Biochemist: The target is an archaeal exosome protein: MGVHGGEWRVHASAVDDIQVIEDSLAWLSGDITSVSTQKDKSALGAPMFTIISKMTAKQSIFSLGRLQSESVKQILDSGLESRIDEDKFLHLRIDLDALCRGEGEISVDKNAMVAKGRFKLEVYPGQSVNEVAMGIFEDLRDK

The starting antibody Fv, numbered sequentially along each chain, is: VH: EVQLQESGTELVKPGASVKISCKASGYTYKYDTIHWVKQRPEQGLEWIGYIFPYKGETKYNEKFKVKATLTADQSSSTAYMQLNSLTSEDSAVYFCKRLLRPFRGEEYWGQGTTLTVSS VL: DIELTQSPSSLSASLGGKVTITCKASQDIRGHLGWYQHKPGKGPRLLIHYASFLVPGIPSRFRGSGSGRDYSFSISNLEGGDIATYYCLQYDSKYTFGGGTKLEIK

Here is the predicted structure of the unmutated complex.
Amino acid sequence: MGVHGGEWRVHASAVDDIQVIEDSLAWLSGDITSVSTQKDKSALGAPMFTIISKMTAKQSIFSLGRLQSESVKQILDSGLESRIDEDKFLHLRIDLDALCRGEGEISVDKNAMVAKGRFKLEVYPGQSVNEVAMGIFEDLRDK
Amino acid sequence: EVQLQESGTELVKPGASVKISCKASGYTYKYDTIHWVKQRPEQGLEWIGYIFPYKGETKYNEKFKVKATLTADQSSSTAYMQLNSLTSEDSAVYFCKRLLRPFRGEEYWGQGTTLTVSS
Amino acid sequence: DIELTQSPSSLSASLGGKVTITCKASQDIRGHLGWYQHKPGKGPRLLIHYASFLVPGIPSRFRGSGSGRDYSFSISNLEGGDIATYYCLQYDSKYTFGGGTKLEIK
Repeated sequence: MGVHGGEWRVHASAVDDIQVIEDSLAWLSGDITSVSTQKDKSALGAPMFTIISKMTAKQSIFSLGRLQSESVKQILDSGLESRIDEDKFLHLRIDLDALCRGEGEISVDKNAMVAKGRFKLEVYPGQSVNEVAMGIFEDLRDK
Repeated sequence: EVQLQESGTELVKPGASVKISCKASGYTYKYDTIHWVKQRPEQGLEWIGYIFPYKGETKYNEKFKVKATLTADQSSSTAYMQLNSLTSEDSAVYFCKRLLRPFRGEEYWGQGTTLTVSS
Repeated sequence: DIELTQSPSSLSASLGGKVTITCKASQDIRGHLGWYQHKPGKGPRLLIHYASFLVPGIPSRFRGSGSGRDYSFSISNLEGGDIATYYCLQYDSKYTFGGGTKLEIK
């Protein structure tokens, strides 16, 4: 309803607690089986981890419902145009420290560690991309 | 094994301040938070606030933000709650709660600290 | 600030029976609700989190359900050990306890 699917993604290093981040994304998606972790190396050879949760349309709507009321309000107040790209993906940033404490809080700090959300909007002919996105968040606010 | 040990029973005079401690034993986790809860028989449980010791960040119930000050000493795994300008309304049992793994429902409670404010 | 109205304030039921407790929020809390058991002389014990997820080690005769503003908690096959006060807690915006429900078993 409003999205085709989505994903949450975290880039972490060896000093991060990878299992906590995995648990956080499992909670965010509602499905531990959607979470995968890939180990790579940086350009300087240090271990790097990419933790991803890939979600169906249903899981994506469920996951957006994990956002705190204050975060939903912040998104609606700031508008959604700057968060939507040319390919109709909605982009969100969740503060990682808050998420690992059990709080779905949108990040306003560009330097903070985050979970990056990307959601493909379901826009039919005659609909505005912005109206579809606003509708999703208005439904979250009004439930 | 994680356990919380609160400071013992306190008897104090009106107008004074008191500092209640909550010491976690066992492994200290980067993302855990320490919550404080007040219990009186007719009011049940009231959330006072929490502290995130790693960054020192706090959140308060608006009702308590003047009454209570939350601090933590990460090196000793101890959280503190200072209660100011005590009155008989502050007589209660105060619990600390360590929220360790919120997504697994993993939390631990102290046994409570009884505070009695009497003239 | 989110308020929780918990009903009833007290209950009396028979061993082996079933009880249901409700919790109504002043606004949509999107499933951010826990259920606690509190016995004298002990700290509260979390039974259910995120409205319906049973904490590991808690018997399945404890159940939670609900969404939006309206939540329910039930205990089936009541045992003497279930004598306690039960609280809902919302954590969608800060933290708020319901008023509690004292359960007695005859």

Structural biologist: All structures and binding effects here are predicted by computation, not measured at the bench.

Biochemist: VH P102, in CDR-H3, rests against target R101 and G102. Would VH P102->R make a stronger or weaker candidate?

Structural biologist: Far weaker, by prediction. No reliable pose emerges. A long, positive side chain probably fits poorly beside target R101.

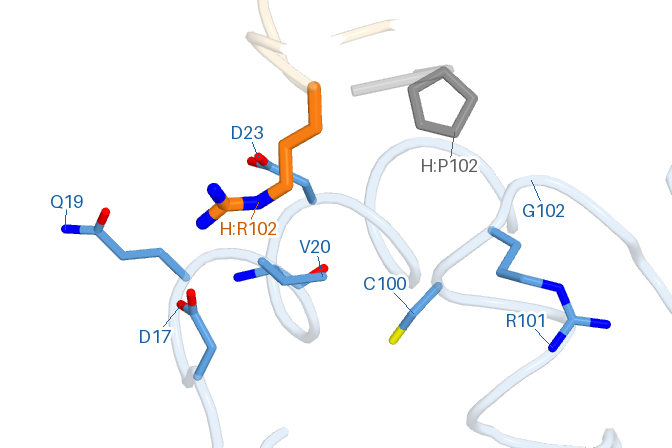
VH P102->R overlaid on the earlier pose near target R101 and G102, with the old side chain gray, the new orange and target residues blue. Here and below, any dashes link polar atoms that lie close in one sampled model; the description keeps to bonds found in a majority of the models.

Biochemist: VH F52, in CDR-H2, lies against target D97 and R101. Does VH F52->E gain or lose affinity?

Structural biologist: It is predicted to lose affinity, and its placement is uncertain. Glutamate removes the ring and may repel target D97.

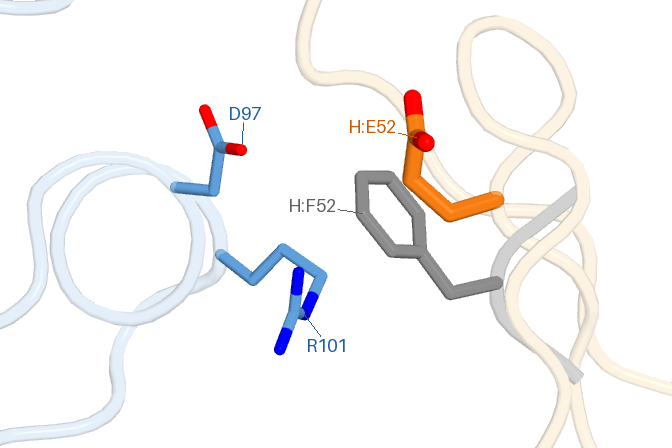
VH F52->E beside target D97 and R101.

Biochemist: VH Y31, in CDR-H1, contacts target V20, D97 and C100, while VL D92, in CDR-L3, hydrogen-bonds to target S69. What is expected of VH Y31->N + VL D92->L?

Structural biologist: Probably comparable binding, so neither is kept. Both new residues only graze the target, and the contacts don't explain why that costs so little.

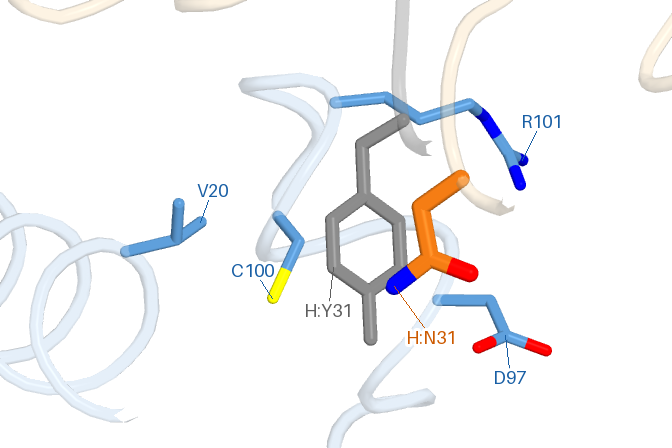
VH Y31->N with target V20, D97, C100 and R101.

Biochemist: VH Y31->V + VH K59->G replaces that same tyrosine and a CDR-H2 lysine that brushes target E103. What happens to binding?

Structural biologist: Predicted binding drops sharply, with no dependable pose. Branched valine may suit the loop poorly, or glycine may loosen CDR-H2, but their effects can't be separated.

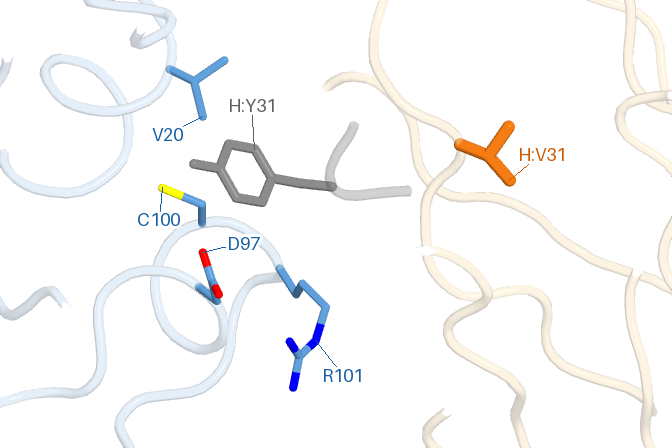
VH Y31->V overlaid on the earlier pose, with target V20, D97, C100 and R101.

Biochemist: VH T33, in CDR-H1, sits against target R101. Is VH T33->P a tighter or looser binder?

Structural biologist: Much looser, as modelled, and it can't be placed reliably. Proline removes a backbone NH and may distort the loop.

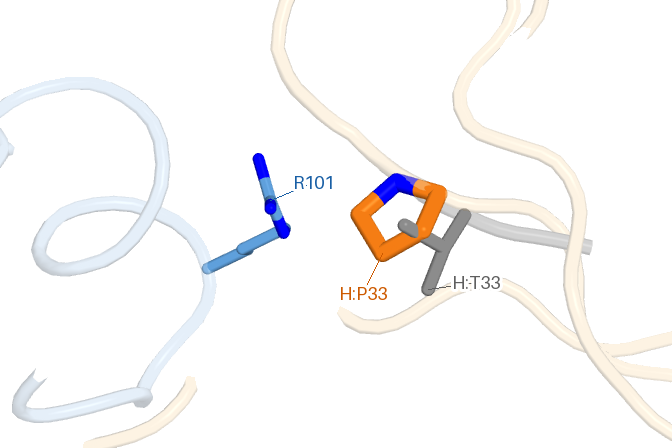
VH T33->P next to target R101.

Biochemist: Would VH Y31->P, replacing the ring against target V20, D97 and C100, be stronger or weaker?

Structural biologist: Far weaker in the prediction, with no settled pose. Since asparagine is tolerated here in one double mutant, I suspect backbone strain beyond the loss of the ring.

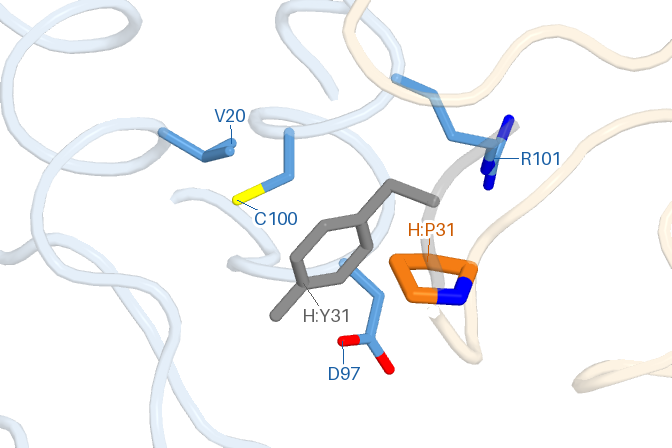
VH Y31->P among target V20, D97, C100 and R101.

Biochemist: VH F52->Y adds a hydroxyl to the ring touching target D97 and R101. Is affinity gained or lost?

Structural biologist: A gain is predicted, and this becomes the working design. The ring keeps both contacts, and VH Y31 now also meets target R101. Tyrosine plausibly preserves the packing while offering these charged neighbours a polar group.

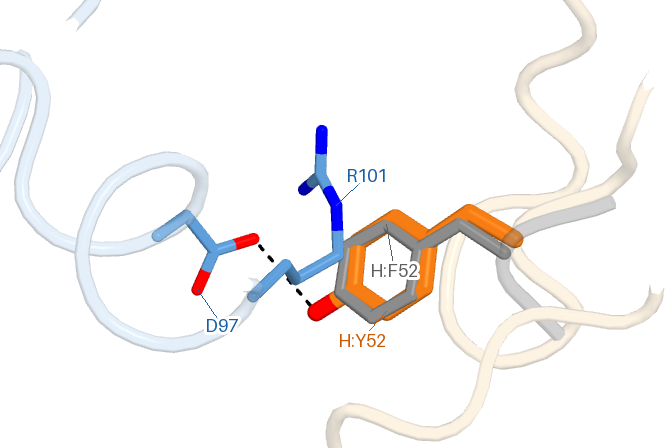
VH F52->Y beside target D97 and R101.

Biochemist: What should we expect from VH P102->I, at the proline against target R101 and G102?

Structural biologist: Improved predicted binding, so it joins the working design. Isoleucine leans on target R101, which gains a salt bridge to VH E57. VH R104 reaches target Q19, though contacts with target L99 and K143 are lost. Unlike arginine, isoleucine may cover the aliphatic stem of target R101 without repelling it.

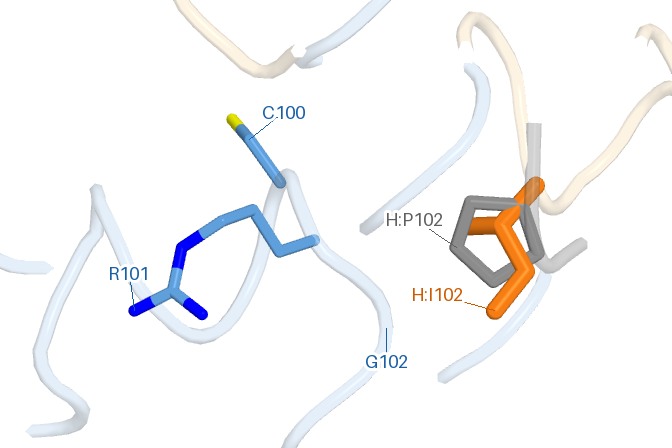
VH P102->I with target C100, R101 and G102.

Biochemist: The binder's own VH R101, in CDR-H3, forms a salt bridge with target D17. What does VH R101->T do to binding?

Structural biologist: It is expected to go down. Threonine makes no lasting contact, and hydrogen bonds from VH Y52 to target D97 and VL R30 to the target R66 backbone disappear. New salt bridges to target D97 and E103 apparently don't make up the losses.

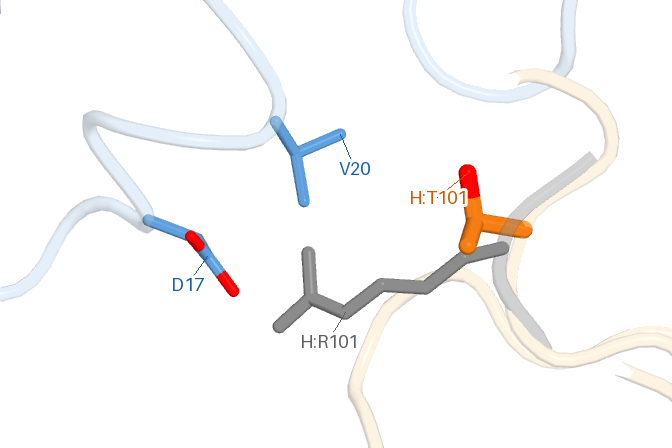
VH R101->T near target D17 and V20.

Biochemist: VH K30, in CDR-H1, skims target D97, and VH Y50, in CDR-H2, hydrogen-bonds to target E103. Is VH K30->R + VH Y50->H tighter or looser?

Structural biologist: Tighter, as computed, and both mutations are carried forward. VH R30 forms a salt bridge with target D97, while VH H50 hardly reaches target E103. Target D17 trades its bridge with VH R101 for a hydrogen bond with VH Y29, and some packing on target Q19 and V20 goes. The new bridge may drive the gain, but neither mutation is seen alone.

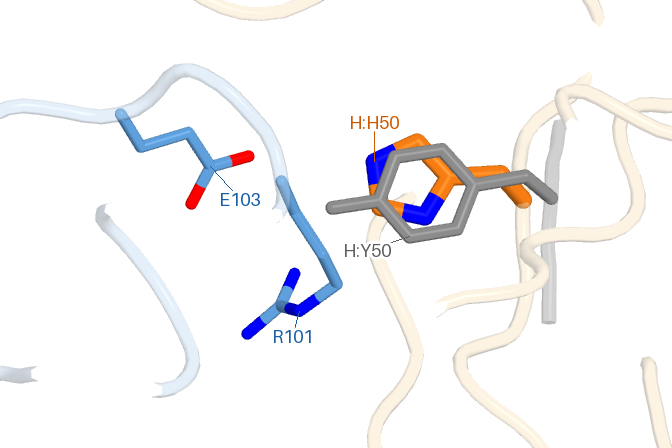
VH Y50->H with target R101 and E103.

Biochemist: VL D28, in CDR-L1, has only a glancing contact with the target's terminal K143. Would VL D28->Y be stronger or weaker?

Structural biologist: Weaker, the prediction suggests. Tyrosine lies against target D142 and K143 and hydrogen-bonds to the former's backbone. VL also gains contacts with target R66 and S69, but VH Y29 loses its bond to target D17. Contacts at a possibly mobile chain end may be worth little.

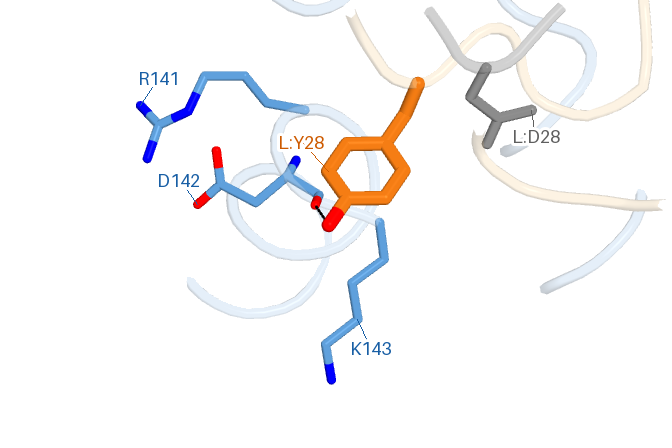
VL D28->Y alongside target R141, D142 and K143.

Biochemist: VH Y52 now hydrogen-bonds to target D97 and presses against both it and target R101. Does VH Y52->R gain or lose affinity?

Structural biologist: It loses a great deal of predicted affinity. Arginine forms salt bridges with target D95 and D97 but sits close to target R101. The pose shifts, making some new contacts while VH Y31 leaves target V20 and R101. Repulsion between the arginines is a plausible cause.

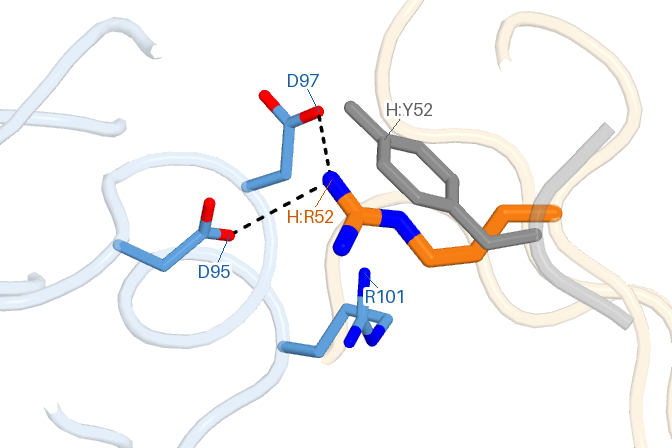
VH Y52->R near target D95, D97 and R101, with the old binder overlaid on the new pose.

Biochemist: What is the expected outcome of VH Y52->F, at that same contact with target D97 and R101?

Structural biologist: Binding is predicted to be severely impaired. Phenylalanine keeps only the contact with target R101, suggesting that the hydroxyl's bond to target D97 matters. The penalty exceeds the earlier gain from tyrosine, perhaps because the surrounding residues have changed.

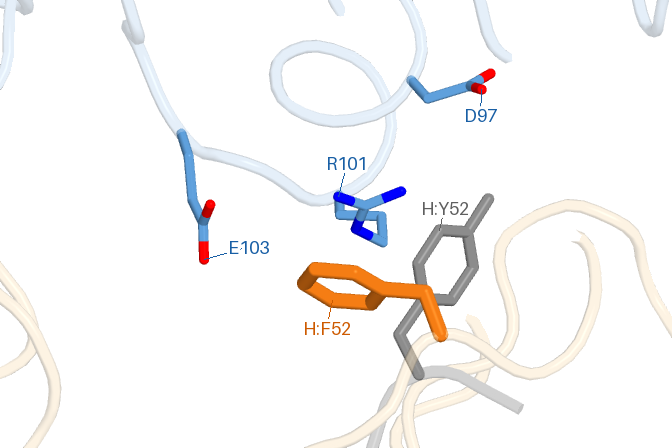
VH Y52->F with target D97, R101 and E103.

Biochemist: VL D28->S shrinks the residue grazing target K143. What happens to binding?

Structural biologist: Modelled binding goes down. Serine hydrogen-bonds to the target K143 backbone, while VH Y29 meets target V20 but loses its bond to target D17. Both VL D28 mutants lose that bond and a negative charge, and either might matter.

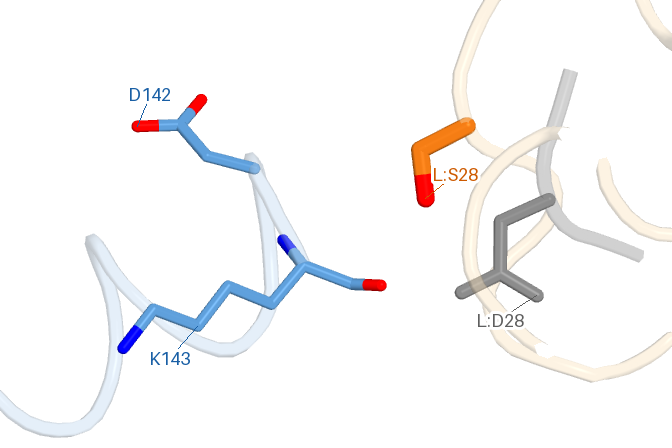
VL D28->S beside target D142 and K143.

Biochemist: VH Y54, in CDR-H2, only just reaches target D97. Is VH Y54->N tighter or looser than the working design?

Structural biologist: Far looser, by prediction. Asparagine holds no stable contact. Target R101 loses VH Y31 and VH E57, and target D17 loses its bond with VH Y29, although VL R30 gains one to the target L140 backbone. The ring may brace neighbouring residues, since its own contact can't explain so large a loss.

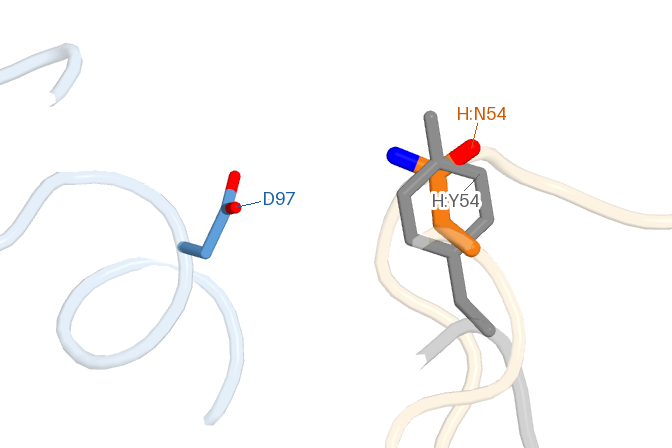
VH Y54->N near target D97.

Biochemist: Which design comes out best overall?

Structural biologist: The one with VH K30->R + VH Y50->H + VH F52->Y + VH P102->I, predicted to bind far better than the start: VH: EVQLQESGTELVKPGASVKISCKASGYTYRYDTIHWVKQRPEQGLEWIGHIYPYKGETKYNEKFKVKATLTADQSSSTAYMQLNSLTSEDSAVYFCKRLLRIFRGEEYWGQGTTLTVSS VL: DIELTQSPSSLSASLGGKVTITCKASQDIRGHLGWYQHKPGKGPRLLIHYASFLVPGIPSRFRGSGSGRDYSFSISNLEGGDIATYYCLQYDSKYTFGGGTKLEIK

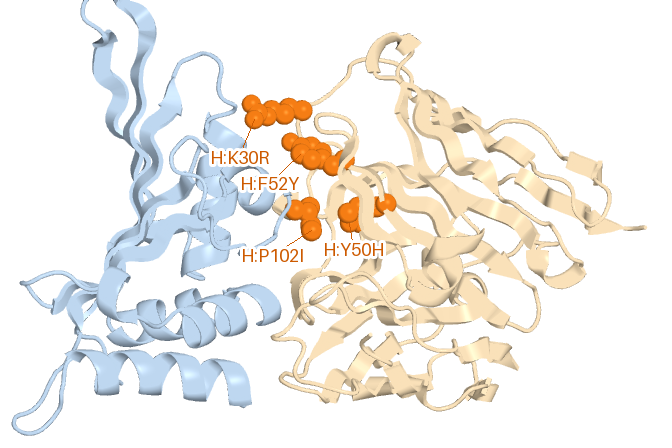
The whole final complex, with the target pale blue, the binder pale orange and side chains that differ from the start as orange spheres.

Biochemist: What does this target want from a binder?

Structural biologist: The predictions favor an interface centred on target D97 and R101, opposite charges on a helix. Tyrosine at VH 52 packs against both and hydrogen-bonds to the aspartate. Positive VH R30 and K55 pair with target D97, while negative VH E57 pairs with target R101, which VH Y31 and hydrophobic VH I102 also cover.

Around that centre, aromatic VH F103 and VL Y50 meet target W27, and VH R104 and K59 form salt bridges with target D23 and E103, respectively. VH Y29 hydrogen-bonds to target D17, and VL R30 to the backbone of target G65 and L67. None of these is mutated alone, so their importance is inferred from contacts.

The predictions also favor keeping VH Y54, VH R101 and VL D28, despite their limited contact in the final complex. They disfavor proline at VH 31 or 33, arginine at VH 102, and either a charge or a missing hydroxyl at VH 52. Extra contacts with the target's chain end bring no predicted benefit.